# Shaping an antibody against the exodeoxyribonuclease 7 small subunit

Our target came from the exodeoxyribonuclease 7 small subunit of Eremococcus coleocola: MTEIKNEPKDFEAALAELEQIVSQLEQGNLPLEEAIEAYKRGTQLSQFCKNKLTSAQETVAKLMTDQGSVPLDKE

Our starting binder was an antibody Fv: VH: QVQLKQSGPGLVAPSQSLSITCTVSGFSITDYFFSWVRQPPGKGLEWLGVILPSGLTSYNSALKSRLTISKDNSKSQVFLKMNSLQSEDTARYYCASDEMYEGAMSYWGQGTSVTVSA VL: DVLMTQSPLSLPVSLGDQASISCRSSQSLVGLLGNNLLEWYLQKPGQSPKLLIYKASNRASGVPNRFSGSGSGTDFTLKISRVEAEDLGVYYCFQSRRYPHTFGGGTKLEIK

Folding the sequences together gives this model.
């Protein structure tokens, strides 16, 4: 697992920062080094959000199985 | 209780630099956006720039060449530096934070009155 | 830059009146997540600005329910259902969808 520098507080904070990083990149006039750093941070935030969603999905599936239910989902 | 306390000089000579420090208490600044906003006397609010949790910054287009926003997470401080001040830079300068509302400026400093005398 | 146009510039009211303030943007404020990245701030005389509404329609903590925001895309409205003395001051809309972020010109709410 890749260590995330300055890990977001939570899912919502990660989404908020990601949204603003996309806005920076959309502006289209960042110097190359700043654009690379923005892209790297955006990738880290995207991965953080993906990991949070995967963990939530696994938790729901486990609760459903423990209660004798069929797992919610095929993904 | 969250507080943003501002410090910095109130009177600046033309062509000099302005430095304002925003000291934050009540939460860790590593997780939040910080913005700088100014207001000339009797006029509206003007956004100056933002620093993201990652340290990435963006600035007002007209002022970009003269502005630097930075922070020191370990000291809970956010900094504004502005070079080459002129009389039209006379204003009240605010720092603000997005602690609760995802990029909205939910907490504001008391403001720093800066006068650039000719 | 995204131009933010507020109307009216000055809004005289009597206490208890309903007030309505318009803000229009030169570009859509819909963000990546589908929210309208539009905020409303109130600045009372001699005070720092205070957040009232975020994402076009959500009241910040401690903001009375007589304040409501609406609109989407480029056309937004702030309404105050029953103006009280503490509501007087200058209202600013603000967009955080595109850099540089920009304020509207302000609307002064004042007693007739």
């Amino acid at each position: 697992m890749t260590e995330i520098k300055n890990e977001p507080k939570d899912f919502e904070a990660a989404l908020a920062e990601l949204e603003q990083i996309v806005s920076q990149l959309e502006q289209g006039n960042l110097p190359l080094e700043e654009a690379i750093e923005a892209y790297k941070r955006g990738t880290q935030l995207s991965q953080f959000c993906k990991n949070k969603l995967t963990s939530a999905q696994e938790t729901v599936a486990k609760l459903m199985t423990d209660q004798g239910s069929v797992p919610l989902d095929k993904e | 209780q969250v507080q943003l306390k501002q410090s910095g000089p109130g009177l600046v000579a033309p062509s000099q630099s302005l430095s304002i420090t925003c000291t934050v208490s009540g939460f860790s600044i590593t997780d939040y956006f910080f913005s700088w906003v100014r207001q000339p006397p009797g006029k509206g609010l003007e956004w100056l720039g933002v620093i993201l949790p990652s340290g990435l910054t963006s600035y007002n287009s007209a002022l970009k060449s003269r502005l630097t926003i930075s922070k020191d997470n370990s000291k809970s401080q956010v900094f504004l530096k502005m070079n080459s001040l002129q009389s039209e830079d006379t204003a009240r300068y605010y720092c603000a934070s997005d602690e609760m509302y995802e990029g909205a400026m939910s907490y504001w400093g008391q403001g720093t009155s800066v006068t650039v005398s000719a | 830059d995204v131009l933010m146009t507020q109307s009216p510039l000055s809004l005289p009211v009597s206490l208890g009146d309903q007030a309505s303030i318009s803000c229009r943007s030169s570009q859509s404020l819909v963000g990546l997540l589908g929210n309208n990245l539009l905020e409303w701030y109130l600045q009372k005389p001699g005070q720092s600005p205070k957040l009232l509404i975020y994402k076009a329609s959500n009241r910040a903590s401690g903001v009375p329910n007589r304040f409501s925001g609406s609109g989407s895309g480029t056309d937004f409205t702030l309404k105050i259902s029953r103006v009280e003395a503490e509501d007087l001051g200058v209202y600013y809309c603000f967009q955080s969808r595109r850099y540089p972020h920009t304020f509207g010109g302000g609307t002064k709410l004042e007693i007739k």

The site was a largely helical surface rich in glutamate and glutamine, running from Glu12 to Gln27 and taking in Glu37, Ala38, Arg41 and the loop from Asn6 to Lys9. Binder residues are labelled VH or VL and numbered sequentially along each chain; unlabelled residues are the target's.

The structures were all computed, so take every effect on binding as a prediction. Each candidate was built from, and compared with, the best design so far, which we'll call the parent.

## 1. VH F33T and VH P53Y

The prediction for VH F33T with VH P53Y: probably a far worse binder. VH Phe33 had rested on Ala16, Glu17 and Gln20, while VH Pro53 touched Glu17 and made a backbone hydrogen bond to Asn6. No reliable binding arrangement emerged, so either change could have been responsible.

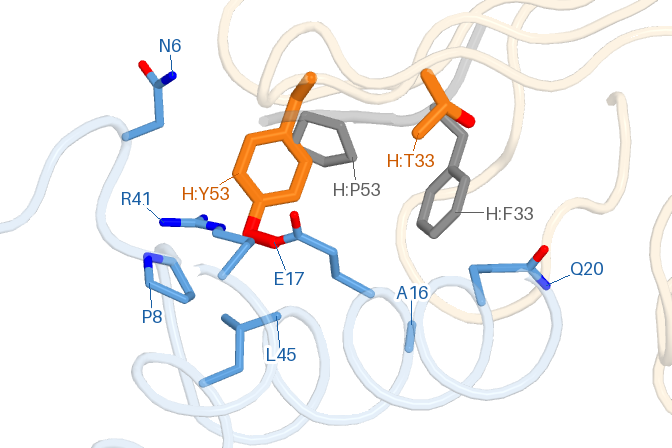
VH P53Y and F33T near target Asn6, Glu17 and Gln20, with old side chains gray, new ones orange and target residues blue. The close-ups each come from a single predicted structure, whose polar contacts are dashed; the description keeps to bonds found in a majority of the models.

## 2. VH D31N, VH F33S and VL R98S

The variant with VH D31N, VH F33S and VL R98S roughly kept its predicted affinity, and the parent stayed. VH Asp31 had leaned on Lys9, whereas asparagine only grazed that loop. The serines gave up the VH Phe33 packing and the VL Arg98 salt bridge to Glu26. Those contacts were perhaps dispensable, or offset by new ones, including a hydrogen bond from VH Ser58 to Gln24.

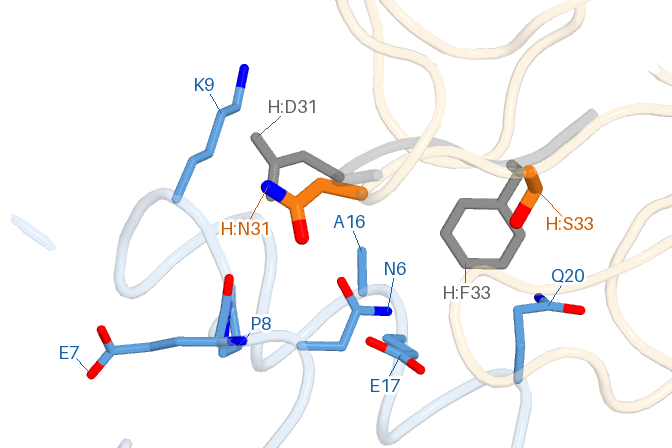
VH D31N and F33S near target Lys9, Ala16, Glu17 and Gln20.

## 3. VH L52W and VL R97L

Bearing VH L52W and VL R97L, the binder was expected to bind less strongly. VH Leu52 had packed against Gln20, and VL Arg97 had hydrogen-bonded to Ser23 and paired with Glu26. Leucine cannot form that salt bridge, and tryptophan may have been too bulky, but the new complex was too uncertain to tell.

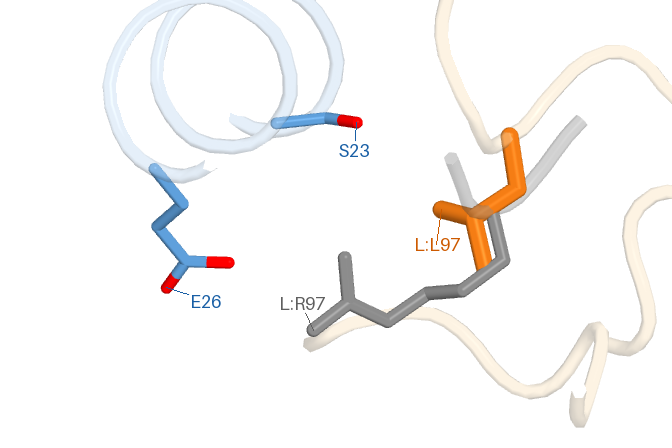
VL R97L beside target Ser23 and Glu26.

## 4. VH L56Y

VH L56Y produced much looser predicted binding than the parent. In CDR-H2, the leucine had nestled against Ile21, Glu37 and Ala38. With tyrosine, the antibody found no convincing placement, suggesting that this partly hydrophobic patch could not accommodate a long, polar-tipped ring.

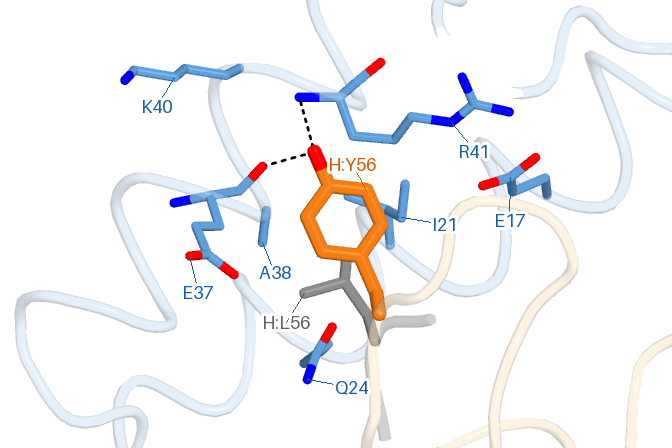
VH L56Y among target Ile21, Glu37 and Ala38.

## 5. VH S54N

For VH S54N, the forecast was probably a much poorer binder. The serine had hydrogen-bonded to Glu17 through both backbone and side chain while touching Arg41. Asparagine can also donate hydrogen bonds, yet it gave no dependable complex, so polarity alone seemed insufficient.

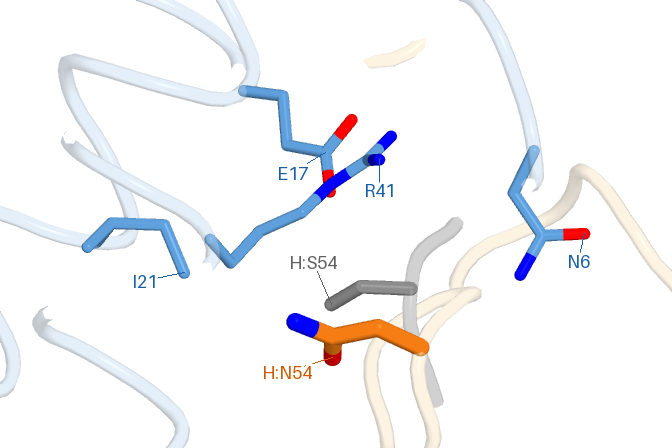
VH S54N beside target Glu17 and Arg41.

## 6. VL R97Y

The VL R97Y variant lost a great deal of predicted affinity. The CDR-L3 arginine had engaged Ser23 and Glu26, and its replacement left the binding mode unresolved. As with leucine earlier, removing a positive charge beside Glu26 was a plausible cost.

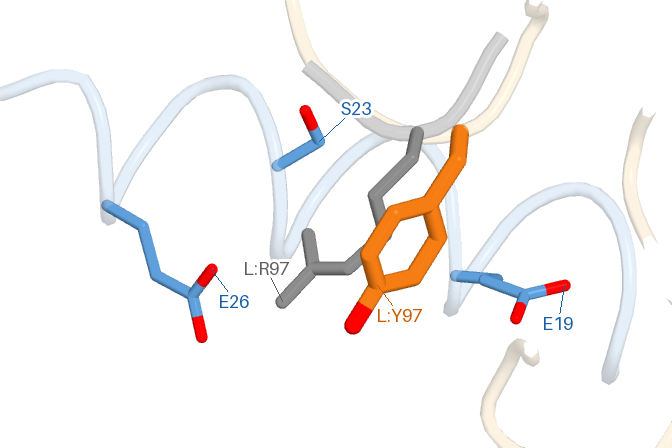
VL R97Y near target Glu19, Ser23 and Glu26.

## 7. VH S54F

With VH S54F, the binder was predicted to hold the target far less strongly, and it could not be placed with confidence. Phenylalanine removed the hydroxyl that had bonded to Glu17, and its ring may have crowded Arg41.

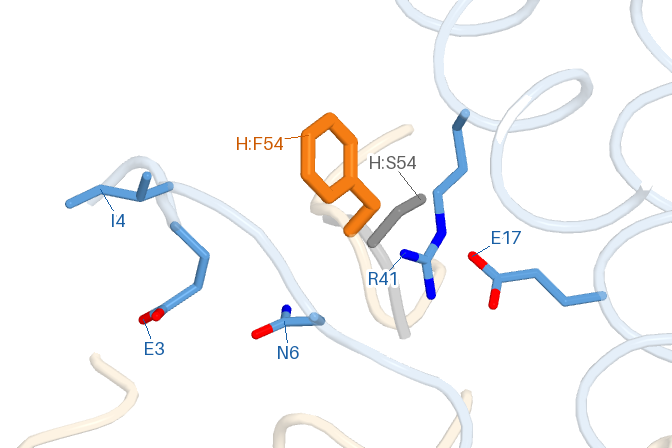
VH S54F near target Asn6, Glu17 and Arg41.

## 8. VH T30L, VH S54A and VL L37E

Against the parent, VH T30L, VH S54A and VL L37E gave much looser computed binding. VH Thr30 had only brushed Asn6, and VL Leu37 had lain against Glu19. Losing the serine hydroxyl near Glu17 or putting an acid beside Glu19 could each have hurt, though no trustworthy structure showed which.

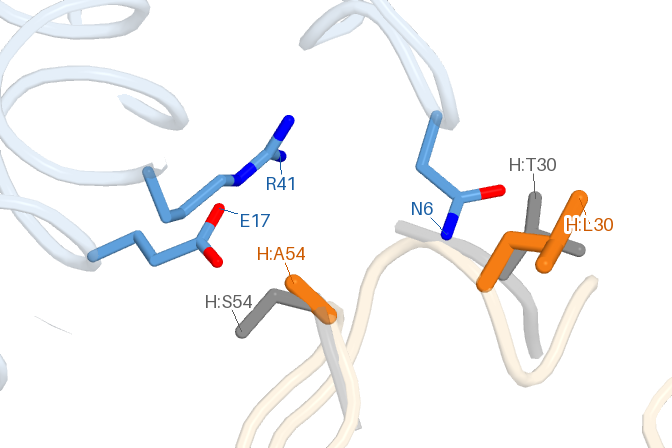
VH S54A and T30L near target Asn6, Glu17 and Arg41.

## 9. VH D31Y, VH L56V and VL L33N

The prediction for VH D31Y, VH L56V and VL L33N: probably a far worse binder. Tyrosine added bulk near Lys9, valine shortened the reach toward Ile21, and asparagine replaced a leucine that had covered Leu15 and Glu19. Lost hydrophobic packing was a possible cause, but the geometry remained unsettled.

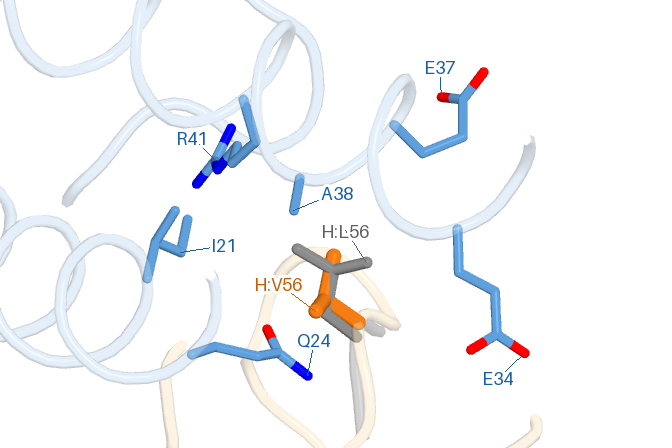
VH L56V among target Ile21, Glu37 and Ala38.

## 10. VH L52A and VH L56Y

The variant with VH L52A and VH L56Y fell sharply in predicted affinity and had no well-defined fit. Trimming the side chain that had touched Gln20 did not rescue the tyrosine at VH 56.

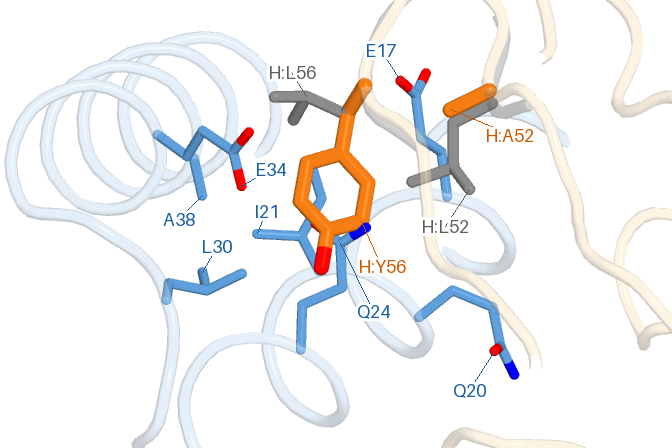
VH L56Y and L52A, laid onto the parent's pose, near target Gln20, Ile21 and Ala38.

## 11. VH D31H

Bearing VH D31H, the binder was predicted to bind more strongly. The CDR-H1 histidine kept the packing against Lys9 and added a hydrogen bond to the backbone of Glu7. Shedding a negative charge near an acidic target may also have helped. This candidate became the parent.

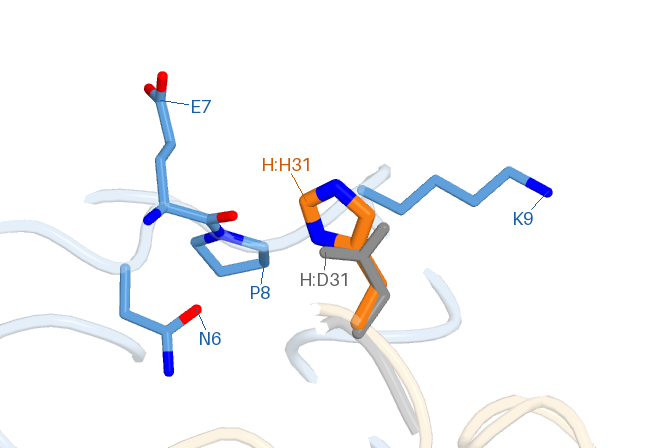
VH D31H beside target Glu7 and Lys9.

## 12. VH T30A and VH S54E

Compared with that new parent, VH T30A and VH S54E produced far looser modelled binding, with no credible complex. VH Thr30 had hardly reached Asn6, so suspicion fell on the glutamate, a larger, like-charged group where serine had bonded to Glu17.

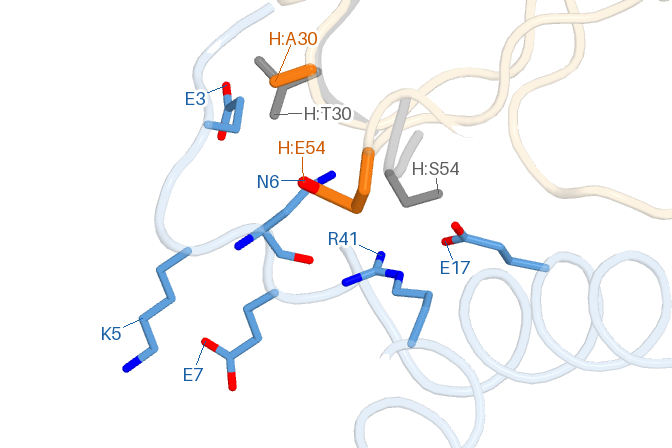
VH S54E and T30A, laid onto the parent's pose, near target Asn6, Glu17 and Arg41.

## 13. VL R97Y and VL Y99N

For VL R97Y with VL Y99N, the forecast was probably a worse binder. VL Tyr97 kept the backbone bond to Ser23 but lost arginine's side-chain bond and salt bridge. VL Tyr99 had bonded to Gln20 and lain across Gln20, Ser23 and Gln24; asparagine instead made a backbone bond to Gln27. VL Arg98 picked up Ser23 and Gln27, apparently without making up the difference.

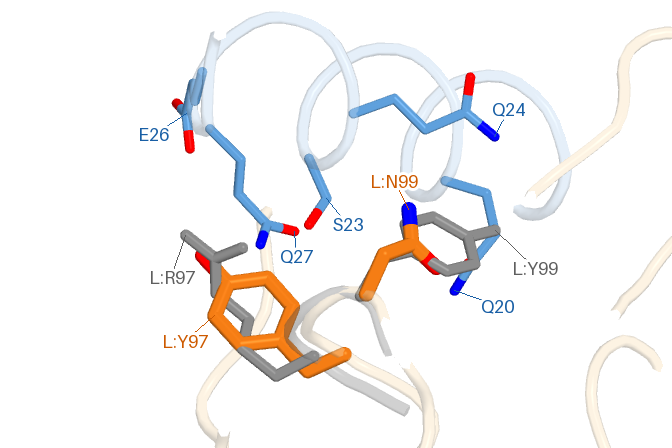
VL Y99N and R97Y along target Gln20, Ser23, Glu26 and Gln27.

## 14. VL L33F and VL S96T

The variant with VL L33F and VL S96T gained predicted affinity and became the parent. VL Phe33 met Leu15 and Glu19 as leucine had, and VL Thr96 kept the backbone bond to Gln20, while VH His31 lost its bond to Glu7. The ring may have covered Leu15 better, but the contacts did not explain the gain.

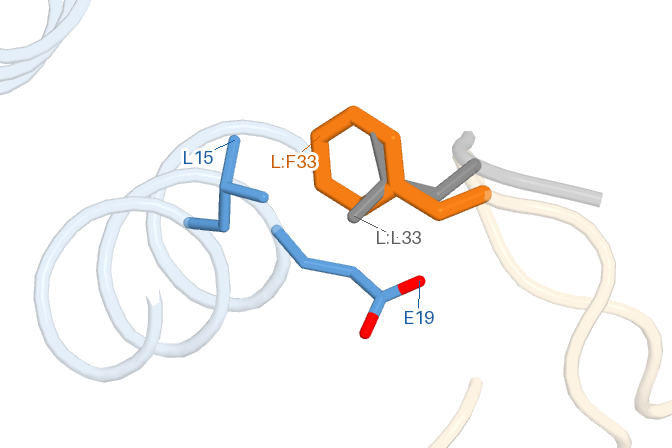
VL L33F beside target Leu15 and Glu19.

## 15. VH L52F, VH S106G and VL T96S

Carrying VH L52F, VH S106G and the reversion VL T96S, the binder was expected to bind more strongly. VH Phe52 reached beyond Gln20 to Ile21 and Gln24. VH 106 had no lasting contact either way, and VL Ser96 retained its bond to Gln20.

Elsewhere, VH His31 regained Glu7, VH Tyr32 met Lys9 and VH Phe33 met Glu17, while VH Glu99 lost a salt bridge to Lys9 and VH Met100 left Ala13 and Ala16. Broader aromatic packing was a likely contributor, though never tested alone. All three changes went forward.

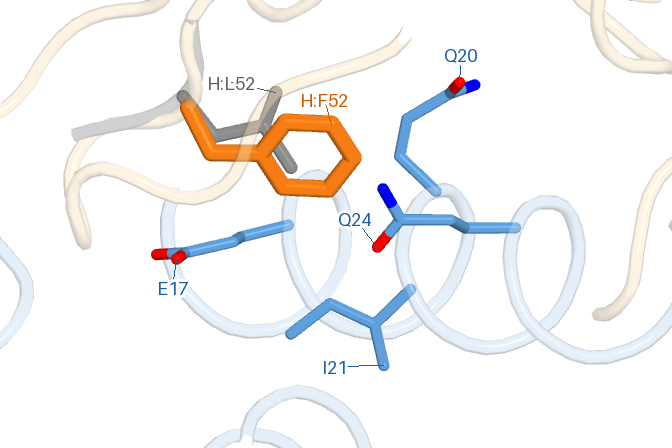
VH L52F against target Gln20, Ile21 and Gln24.

## 16. VH F52W, VL F33L and VL Y99F

Relative to the parent, VH F52W, VL F33L and VL Y99F gave far looser predicted binding. VH Trp52 touched only Gln20, and VL Phe99 lost both the hydrogen bond to Gln20 and the contact with Gln27. VL Leu33 kept the same partners. VH Tyr32 and VH Phe33 lost their packing, although VH Glu99 recovered Lys9. No single change could be blamed, and the parent stayed.

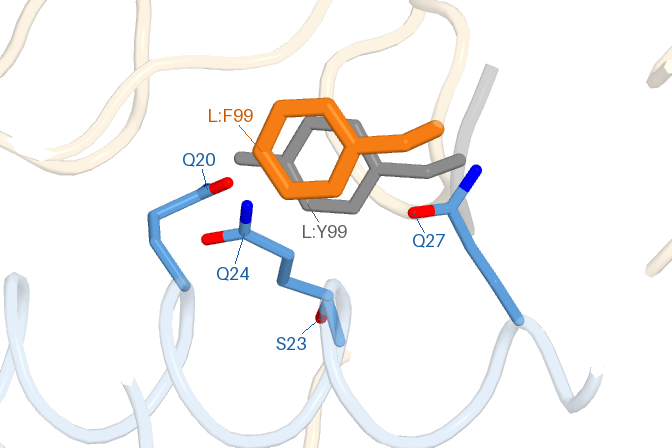
VL Y99F beside target Gln20, Ser23, Gln24 and Gln27.

## What this target wanted

The best design was candidate 15, carrying VH D31H, VH L52F, VH S106G and VL L33F: VH: QVQLKQSGPGLVAPSQSLSITCTVSGFSITHYFFSWVRQPPGKGLEWLGVIFPSGLTSYNSALKSRLTISKDNSKSQVFLKMNSLQSEDTARYYCASDEMYEGAMGYWGQGTSVTVSA VL: DVLMTQSPLSLPVSLGDQASISCRSSQSLVGLFGNNLLEWYLQKPGQSPKLLIYKASNRASGVPNRFSGSGSGTDFTLKISRVEAEDLGVYYCFQSRRYPHTFGGGTKLEIK

Its predicted binding was far better than the starting design's, with moderate confidence in the modelled interface.

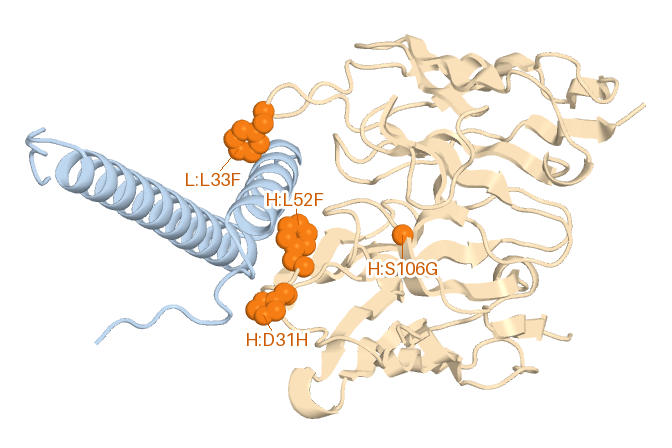
The final complex, with the target pale blue, the binder pale orange and side chains that differ from the start as orange spheres.

The predictions favored aromatic rings along the target helix: VH Phe52 over Gln20, Ile21 and Gln24, VL Phe33 on Leu15 and Glu19, and VL Tyr99 hydrogen-bonding to Gln20 alongside VL His101. Around these, they favored histidine at VH 31 for the Glu7 backbone, arginine at VL 97 for Ser23 and Glu26, a small serine at VH 54 beside Arg41, and leucine at VH 56 against Glu37 and Ala38.

They argued against enlarging VH Ser54 or putting tyrosine at VH 56 or VL 97. Less certainly, because these changes came with others, they also disfavored tryptophan at VH 52, replacing VH Pro53 or VL Tyr99, and adding acids beside Glu17 or Glu19.